Substitutions in a minibinder against RNA 2',3'-cyclic phosphodiesterase

The binder covered a surface of RNA 2',3'-cyclic phosphodiesterase from Glaciecola sp. made up of a helix, the loop leading into it, and neighbouring strands. Hydrophobic side chains lay there among polar and charged ones.

Target sequence: MRLFIGLGFSHQVLGQISTYRNKALLPDSKNVAVSNFHITLCFLGSIDNNRFHQLESLHEQLSQIQMQAFSLELDKSGYWAKPKIQFIAPSVEPLALINLQHTVQSVGLDLNFPIEKRPYRPHVTLQRKVNAPSVPLFQPNITCEFNTFSLYESVSGATGVKYIKRQTYPCAN

The starting design, a helical minibinder of 68 residues: SEPISASEARRIIRAAQRGMLLSEQLAAMRRLAKANVSDDDVSEIFDPRKKWTDESEDEIIARILRGQ

A model of the two together, with the target as the first chain:
């Protein structure tokens, strides 16, 4: 199982992101599937399917997180040359987002997941394998609200990667 | 210490094929452990890359029942 923790979008916001990309960016790049749009909080890496105690501990720890609801404005478009991605991001990072990310990352570290140590940069990847930056025709202005986070499994197939939502937190129970 | 029926084992295998919440997978893994299902069979059941046929379902269920 290849796992990450992230924030998903409502159907309406997915449509707004898709519309922004179609109107503001060149169509010639490899587009991320609209259903795969997300904000990553923490990559956890791989775990064996039969690691019951590690999976149980992960589920228990994530279930205990007291998430504060927050609003986020995706108002910047950018390009990163090393990963070759075109993205959108917030110019203002709410404290509730930064605290959530830190808490989630700490759970992963405490459970001995292979957490990469780099500065956290919240973003939504719109296109991959982009060899040169393009200037967007206009900047995004998309408001998102979050009161849950999810555990995702990344599954590689012949037609590309799919993100399967394995659990949403807080749990109803 | 609690044997599993063929029908319950098949329900778990088919639920895993359709996709499970993590909470559901953990409950199924607990149930399989109570039936003394091997770690190799548990790993196979929850492998998202496993391509199931009626024959491969029957084969793993037969192994599980023989282990009881």
């Amino acid at each position: 199982m290849r796992l990450f923790i992230g924030l998903g979008f409502s159907h309406q916001v997915l449509g707004q992101i898709s519309t922004y990309r179609n109107k503001a960016l060149l169509p010639d790049s490899k587009n991320v599937a609209v259903s795969n749009f997300h904000i990553t909080l923490c990559f956890l890496g791989s775990i064996d399917n039969n690691r019951f105690h590690q999976l149980e501990s992960l589920h228990e720890q994530l279930s205990q997180i007291q998430m504060q609801a927050f609003s986020l404005e995706l108002d910047k478009s950018g390009y990163w040359a090393k990963p070759k991605i075109q993205f959108i991001a917030p110019s203002v990072e709410p404290l509730a987002l930064i605290n959530l990310q830190h808490t989630v990352q700490s759970v992963g570290l405490d459970l001995n997941f292979p957490i990469e140590k780099r500065p956290y940069r919240p973003h939504v990847t719109l296109q991959r394998k982009v060899n040169a930056p393009s200037v967007p025709l206009f900047q995004p202005n998309i408001t998102c609200e979050f009161n849950t986070f999810s555990l995702y499994e990344s599954v590689s197939g012949a037609t590309g990667v799919k993100y399967i939502k394995r659990q949403t937190y807080p749990c109803a129970n | 210490s609690e044997p599993i029926s063929a029908s319950e084992a098949r329900r778990i295998i088919r639920a895993a094929q359709r996709g499970m919440l993590l909470s559901e997978q953990l409950a199924a893994m607990r149930r399989l452990a109570k039936a003394n299902v091997s770690d190799d069979d548990v790993s196979e059941i929850f492998d998202p890359r496993k391509k199931w046929t009626d024959e491969s379902e029957d084969e793993i269920i037969a192994r599980i029942l023989r282990g009881q």

The binder's second helix made most of the starting contacts. Its L22, L26, M29 and R30 lay against a target patch of N50, F52, L55, E56 and H59, while binder residues M20, L22, S23 and Q25 formed hydrogen bonds with R166 or Q167 on a target strand. The binder's third helix met the target loop at N49 and N50.

Each trial made one or two substitutions in the current lead, meaning the best binder design up to that point, and was compared with it. All structures and binding outcomes here are predictions, with no experimental measurements behind them.

Trial 1. A to L at position 9 left computed binding about the same. This position in the binder's first helix had no lasting contact with the target as either residue, so the larger hydrophobic side chain apparently had nothing there to rest against. The starting design remained the current lead.

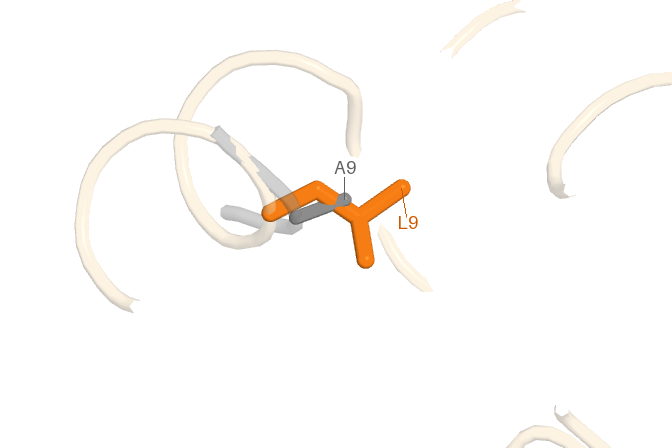
A to L at position 9, with the old side chain gray and the new one orange; target residues, blue in the close-ups, are too distant to appear here. Here and below, any dashes link polar atoms that lie close in one sampled model; the description keeps to bonds found in a majority of the models.

Trial 2. With A to M at position 33 and R to E at position 49, computed binding went up. Neither original residue had held a steady contact. In the second helix, M33 now reached the target's F52, and a long, flexible, nonpolar side chain is well suited to an aromatic ring. The binder's E49, in a loop, just grazed the target's V155 and S156. Either substitution could have supplied the gain, and both were carried forward.

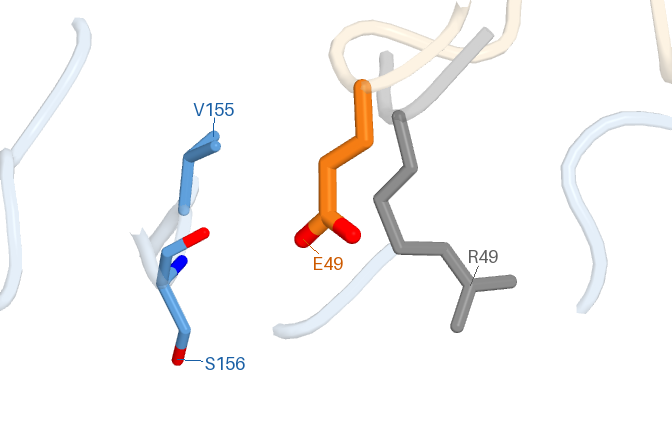
R to E at position 49, with target residues V155 and S156.

Trial 3. I was substituted for L at position 21, and computed binding went down. In the loop before the second helix, L21 had only brushed the target's R166 and Q167, whereas I21 settled against R166. That closer contact does not explain the loss. Isoleucine branches near the backbone and may have strained a loop whose neighbouring residues formed backbone hydrogen bonds to the target. The current lead kept L21.

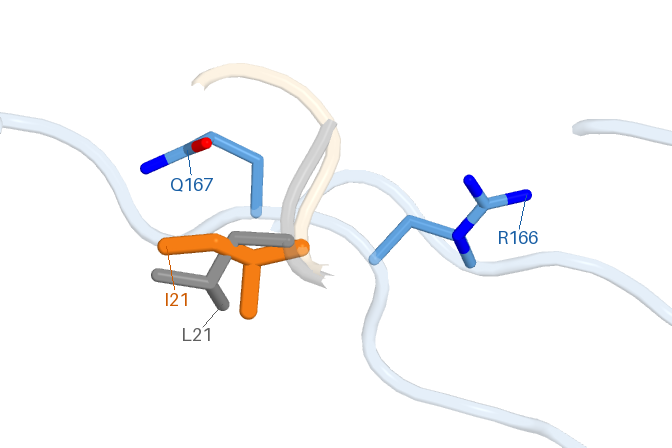
L to I at position 21, with target residues R166 and Q167.

Trial 4. Pairing L to M at position 21 with L to F at position 26 sent computed binding far down. M21 lay along the target's K165, R166 and Q167, while F26 kept the target's L55, E56 and H59 but lost F52. The binder's R30 and M33 also left F52, and its M20 lost a backbone hydrogen bond to R166. New contacts, from binder L22 to the target strand and from binder F46 to F52, did not compensate. A bulky ring at position 26 may have displaced the helix, although the two substitutions could not be judged separately. Neither was kept.

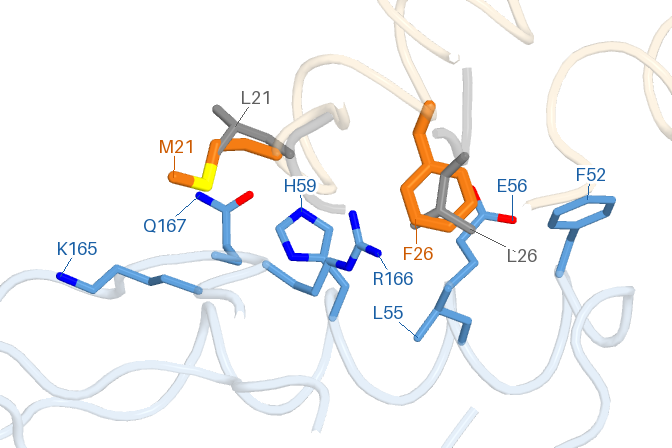
L to F at position 26 and L to M at position 21, with target residues including F52, L55, H59 and R166.

Trial 5. After L to R at position 21, computed binding was essentially unchanged. Arginine skimmed the target's R166 and Q167 just as leucine had. Elsewhere, binder M29 reached target L55, and binder D39 and S43 gained hydrogen bonds to the target loop, with no net benefit. Position 21 evidently did not require a hydrophobic side chain, but the substitution was not adopted.

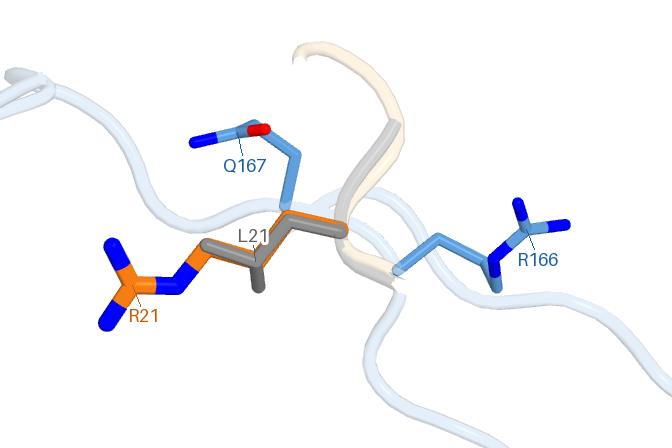
L to R at position 21, with target residues R166 and Q167.

Trial 6. M to Y at position 33 came with F to Q at position 46, and computed binding went down sharply. M33 had rested on the target's F52, and F46, in the third helix, had lightly touched the target's N49. The variant could not be placed reliably on the target, so its contacts were unknown. A rigid tyrosine may have fitted poorly where methionine could bend, or F46 may have supported the binder's own fold. Both substitutions were dropped.

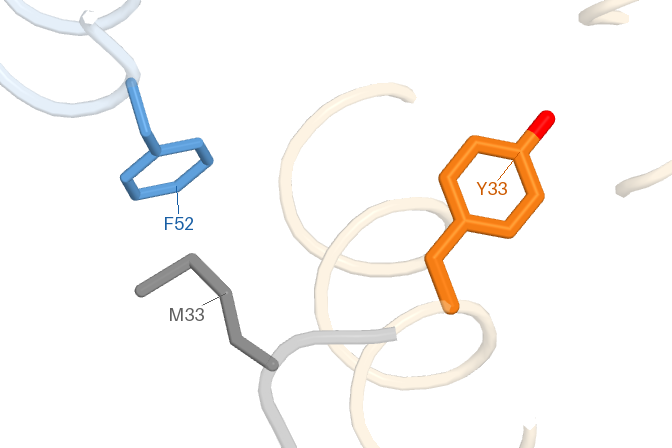
M to Y at position 33, overlaid on the earlier design's pose, with target residue F52.

Trial 7. On changing L to F at position 22, computed binding went up. Leucine, at the start of the second helix, had packed against the target's L55 and H59. Phenylalanine kept these and extended the packing to the target's L58, L151, R166 and Q167, while the backbone hydrogen bond with R166 persisted. The larger ring probably filled a mostly hydrophobic recess between the target's helix and strands more completely. The binder's S43 and F46 also gained hydrogen bonds to the target loop. This variant became the current lead.

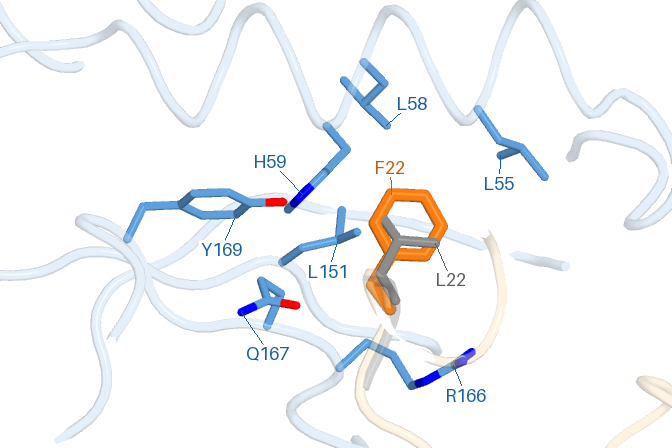
L to F at position 22, with target residues L55, L58, H59, L151, R166, Q167 and Y169.

Trial 8. D to E at position 40 made no appreciable difference to computed binding. This third-helix residue kept its negative charge and grew by one carbon, but neither form engaged the target steadily. D40 stayed.

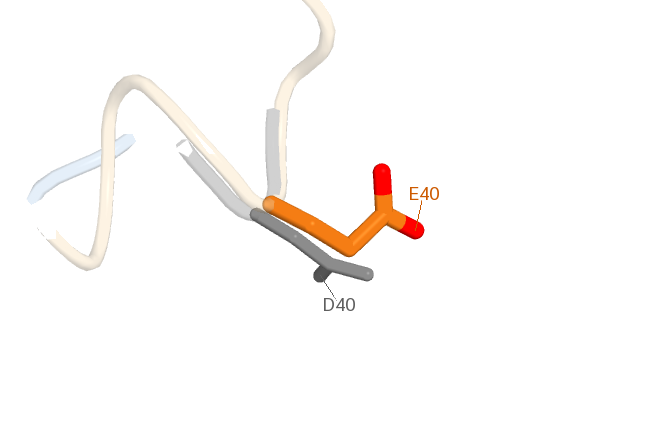
D to E at position 40, with no target residue near enough to draw.

Trial 9. L to I at position 26, together with D to L at position 47, brought computed binding down. L26 had spanned the target's F52, L55, E56 and H59, but I26 reached only L55 and E56. Binder loop position 47 stayed in marginal contact with the target's N49. The binder's M29 also lost target N50, and its S43 lost hydrogen bonding to N49. The contacts suggested that isoleucine, though just as large as leucine, had a less suitable shape, but an effect of L47 could not be excluded. The current lead was unchanged.

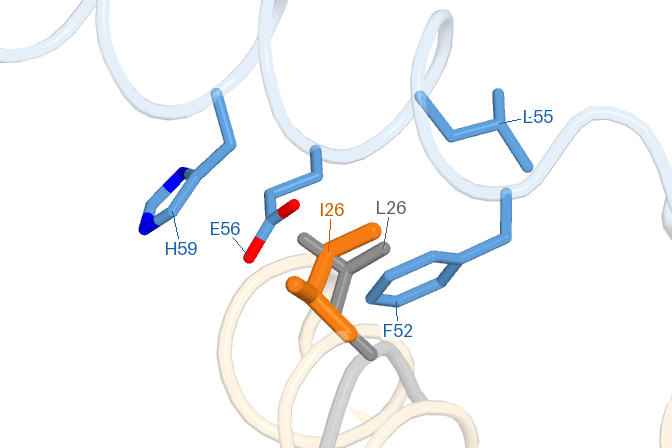
L to I at position 26, with target residues F52, L55, E56 and H59.

Trial 10. With L to Q at position 26 alone, computed binding went far down. Leucine had sat against the target helix from F52 to H59, and no dependable bound arrangement emerged for its replacement. Burying a polar amide is costly unless it finds hydrogen-bond partners, which probably made glutamine a poor match beside the target's F52 and L55. L26 was retained.

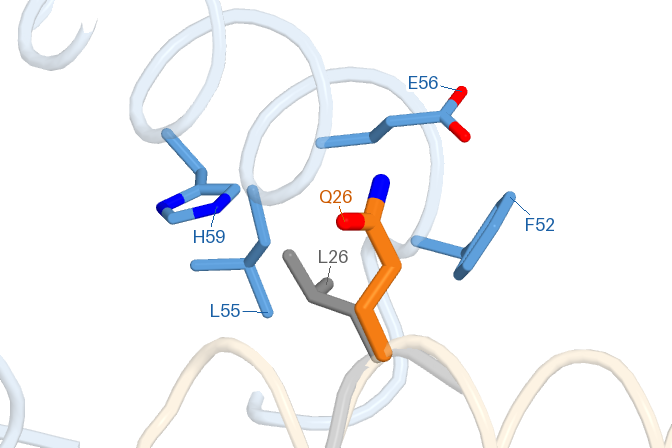
L to Q at position 26, overlaid on the earlier design's pose, with target residues F52, L55, E56 and H59.

Trial 11. F to Y at position 22 drove computed binding steeply down. F22 had nestled among the target's L55, L58, H59 and L151, whereas the tyrosine variant's position on the target was uncertain. The only chemical difference was a hydroxyl at the tip of the ring, so the recess probably lacked either room or a polar partner for it. The current lead kept F22.

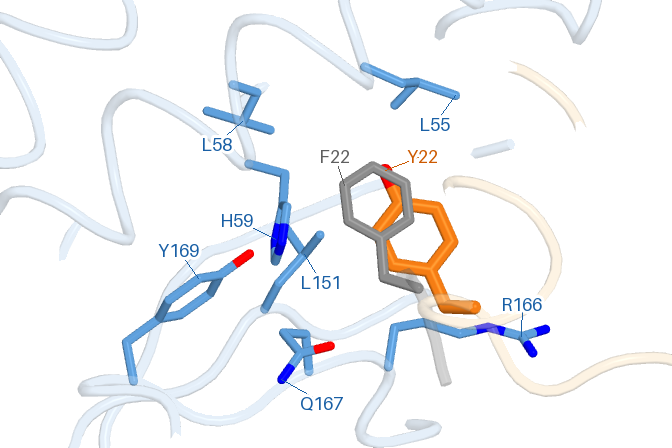
F to Y at position 22, with target residues L55, L58, H59, L151, R166, Q167 and Y169.

Trial 12. When Q to K at position 17 was combined with S to D at position 43, computed binding went down a long way. Q17, in the first helix, had made no stable target contact, while S43, in the third, had formed hydrogen bonds with the target's N49 and N50. The new complex was too uncertain to interpret. Putting a larger, charged side chain in place of that serine seemed the likelier cause, though it was not tested alone. Neither substitution went forward.

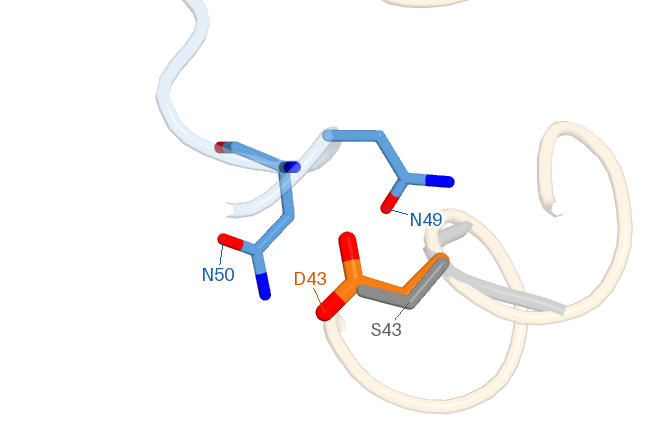
S to D at position 43, overlaid on the earlier design's pose, with target residues N49 and N50.

Trial 13. Pairing D to A at position 41 with P to A at position 48 sent computed binding far up. Position 41, in the third helix, had no steady target contact before or after, and A48, in the following loop, rested on the target's V155 as proline had. The binder's E49 now packed against V155 too, but that modest change hardly explains so large a gain. Alanine favors helices more than aspartate does, and removing proline may have let the loop settle onto the target strand. Their separate effects were unknown, and both substitutions entered the current lead.

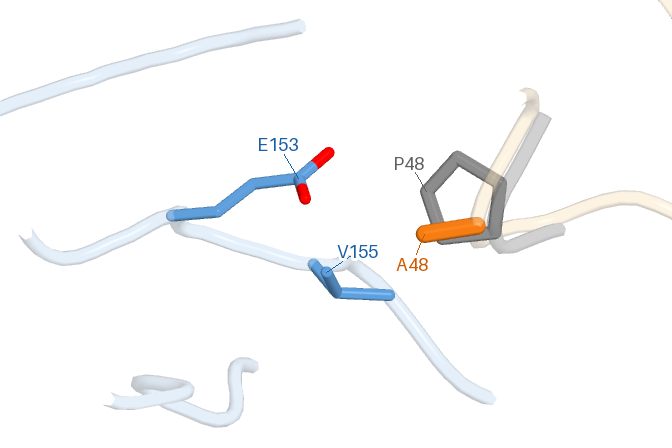
P to A at position 48, with target residues E153 and V155.

Trial 14. M to L at position 29 and M to W at position 33 took computed binding down by a wide margin. Both second-helix methionines had contacted the target's F52, and M29 had also met the target's N50. No trustworthy placement was found for the variant. Unbranched, flexible side chains may have fitted around F52 in a way that branched leucine or bulky tryptophan could not, although either substitution alone might have caused the loss. Both methionines stayed.

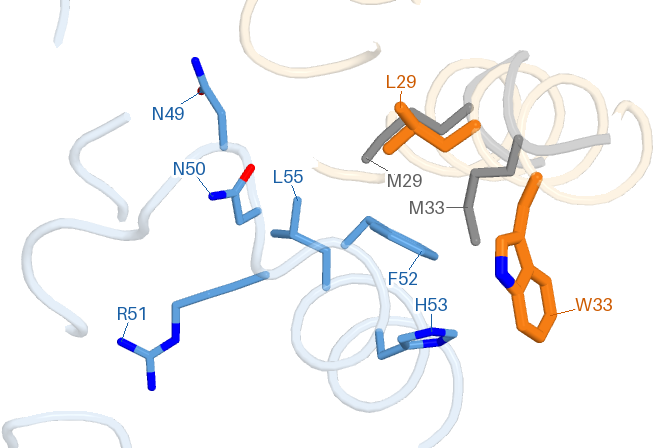
M to L at position 29 and M to W at position 33, with target residues N49, N50, R51, F52, H53 and L55.

Trial 15. Following R to L at position 30 and E to Q at position 49, computed binding went down heavily. The binder's R30 had lain against target F52 and formed a salt bridge with target E56. Its E49 had contacted target V155 and S156, with a hydrogen bond to the S156 backbone. The variant's contacts could not be assigned with confidence. Leucine cannot form a salt bridge, and a neutral amide may hold a backbone less firmly than a carboxylate, so either lost charge could have mattered. The pair was discarded.

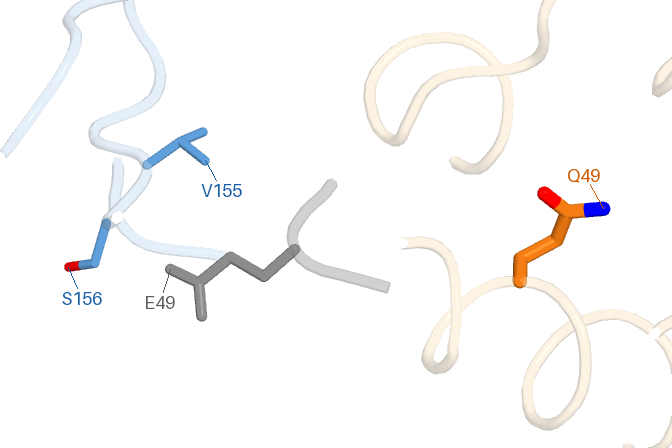
E to Q at position 49, overlaid on the earlier design's pose, with target residues V155 and S156.

Trial 16. L to Y at position 21 was tried with L to I at position 26, and computed binding went far down. Y21, like leucine, only grazed the target's R166 and Q167. I26 kept the target's F52, E56 and H59 but lost L55. Binder S43 gained contact with target N50 while losing a hydrogen bond to N49, and binder E49 lost its packing against target V155. As in trial 9, isoleucine covered less of the target helix than leucine, though again a second substitution clouded the cause. Neither was kept.

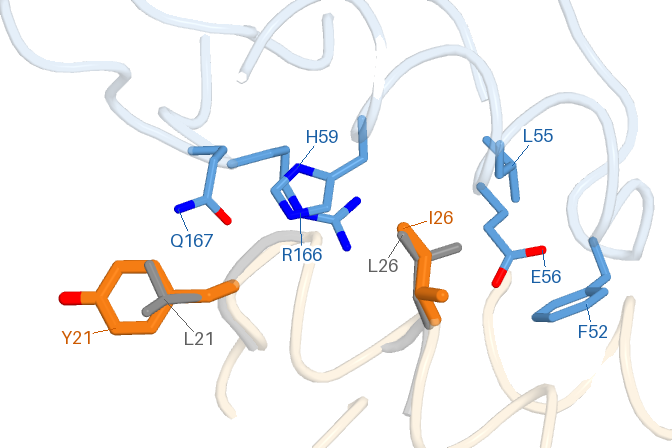
L to I at position 26 and L to Y at position 21, with target residues F52, L55, E56, H59, R166 and Q167.

The best design overall came from trial 13, with a confidently modelled interface and computed binding far above that of the start. It carried L to F at position 22, A to M at position 33, D to A at position 41, P to A at position 48, and R to E at position 49.

Final sequence: SEPISASEARRIIRAAQRGMLFSEQLAAMRRLMKANVSDDAVSEIFDAEKKWTDESEDEIIARILRGQ

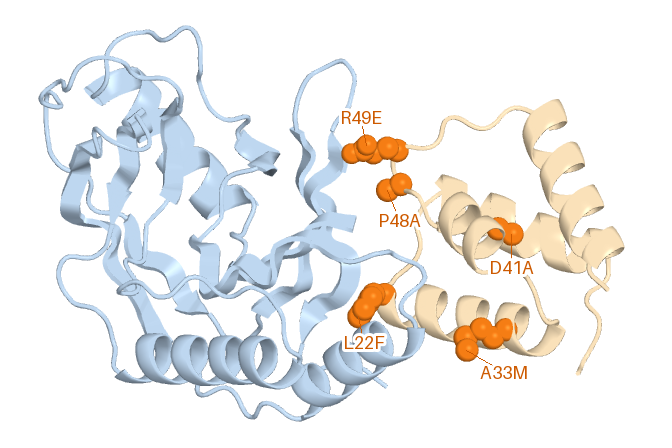
The whole final complex, with the target pale blue, the binder pale orange, and side chains that differ from the start as orange spheres.

For this target, the predictions favored a binder helix with two closely fitted hydrophobic anchors: phenylalanine at position 22, between the target's helix and strands, and leucine at position 26, across the target's F52, L55, E56 and H59. Around the target's F52, they favored flexible methionines at binder positions 29 and 33, along with an arginine at 30 that also paired with target E56. At the edges, the preferred design had a small, polar S43 beside the target loop, an acidic E49 at the target's V155 and S156, and alanines at 41 and 48. Apart from the two anchors, these preferences rested on paired substitutions and were less certain. Hydrogen bonds from binder positions 20, 22, 23 and 25 to the target's R166 and Q167 were present in both the starting and final designs.

The predictions argued most clearly against adding a polar group to either anchor, and also against isoleucine at position 21. More tentatively, they disfavored isoleucine or phenylalanine at 26, large rings at 33, aspartate at 43, and removing the charges at 30 and 49 together.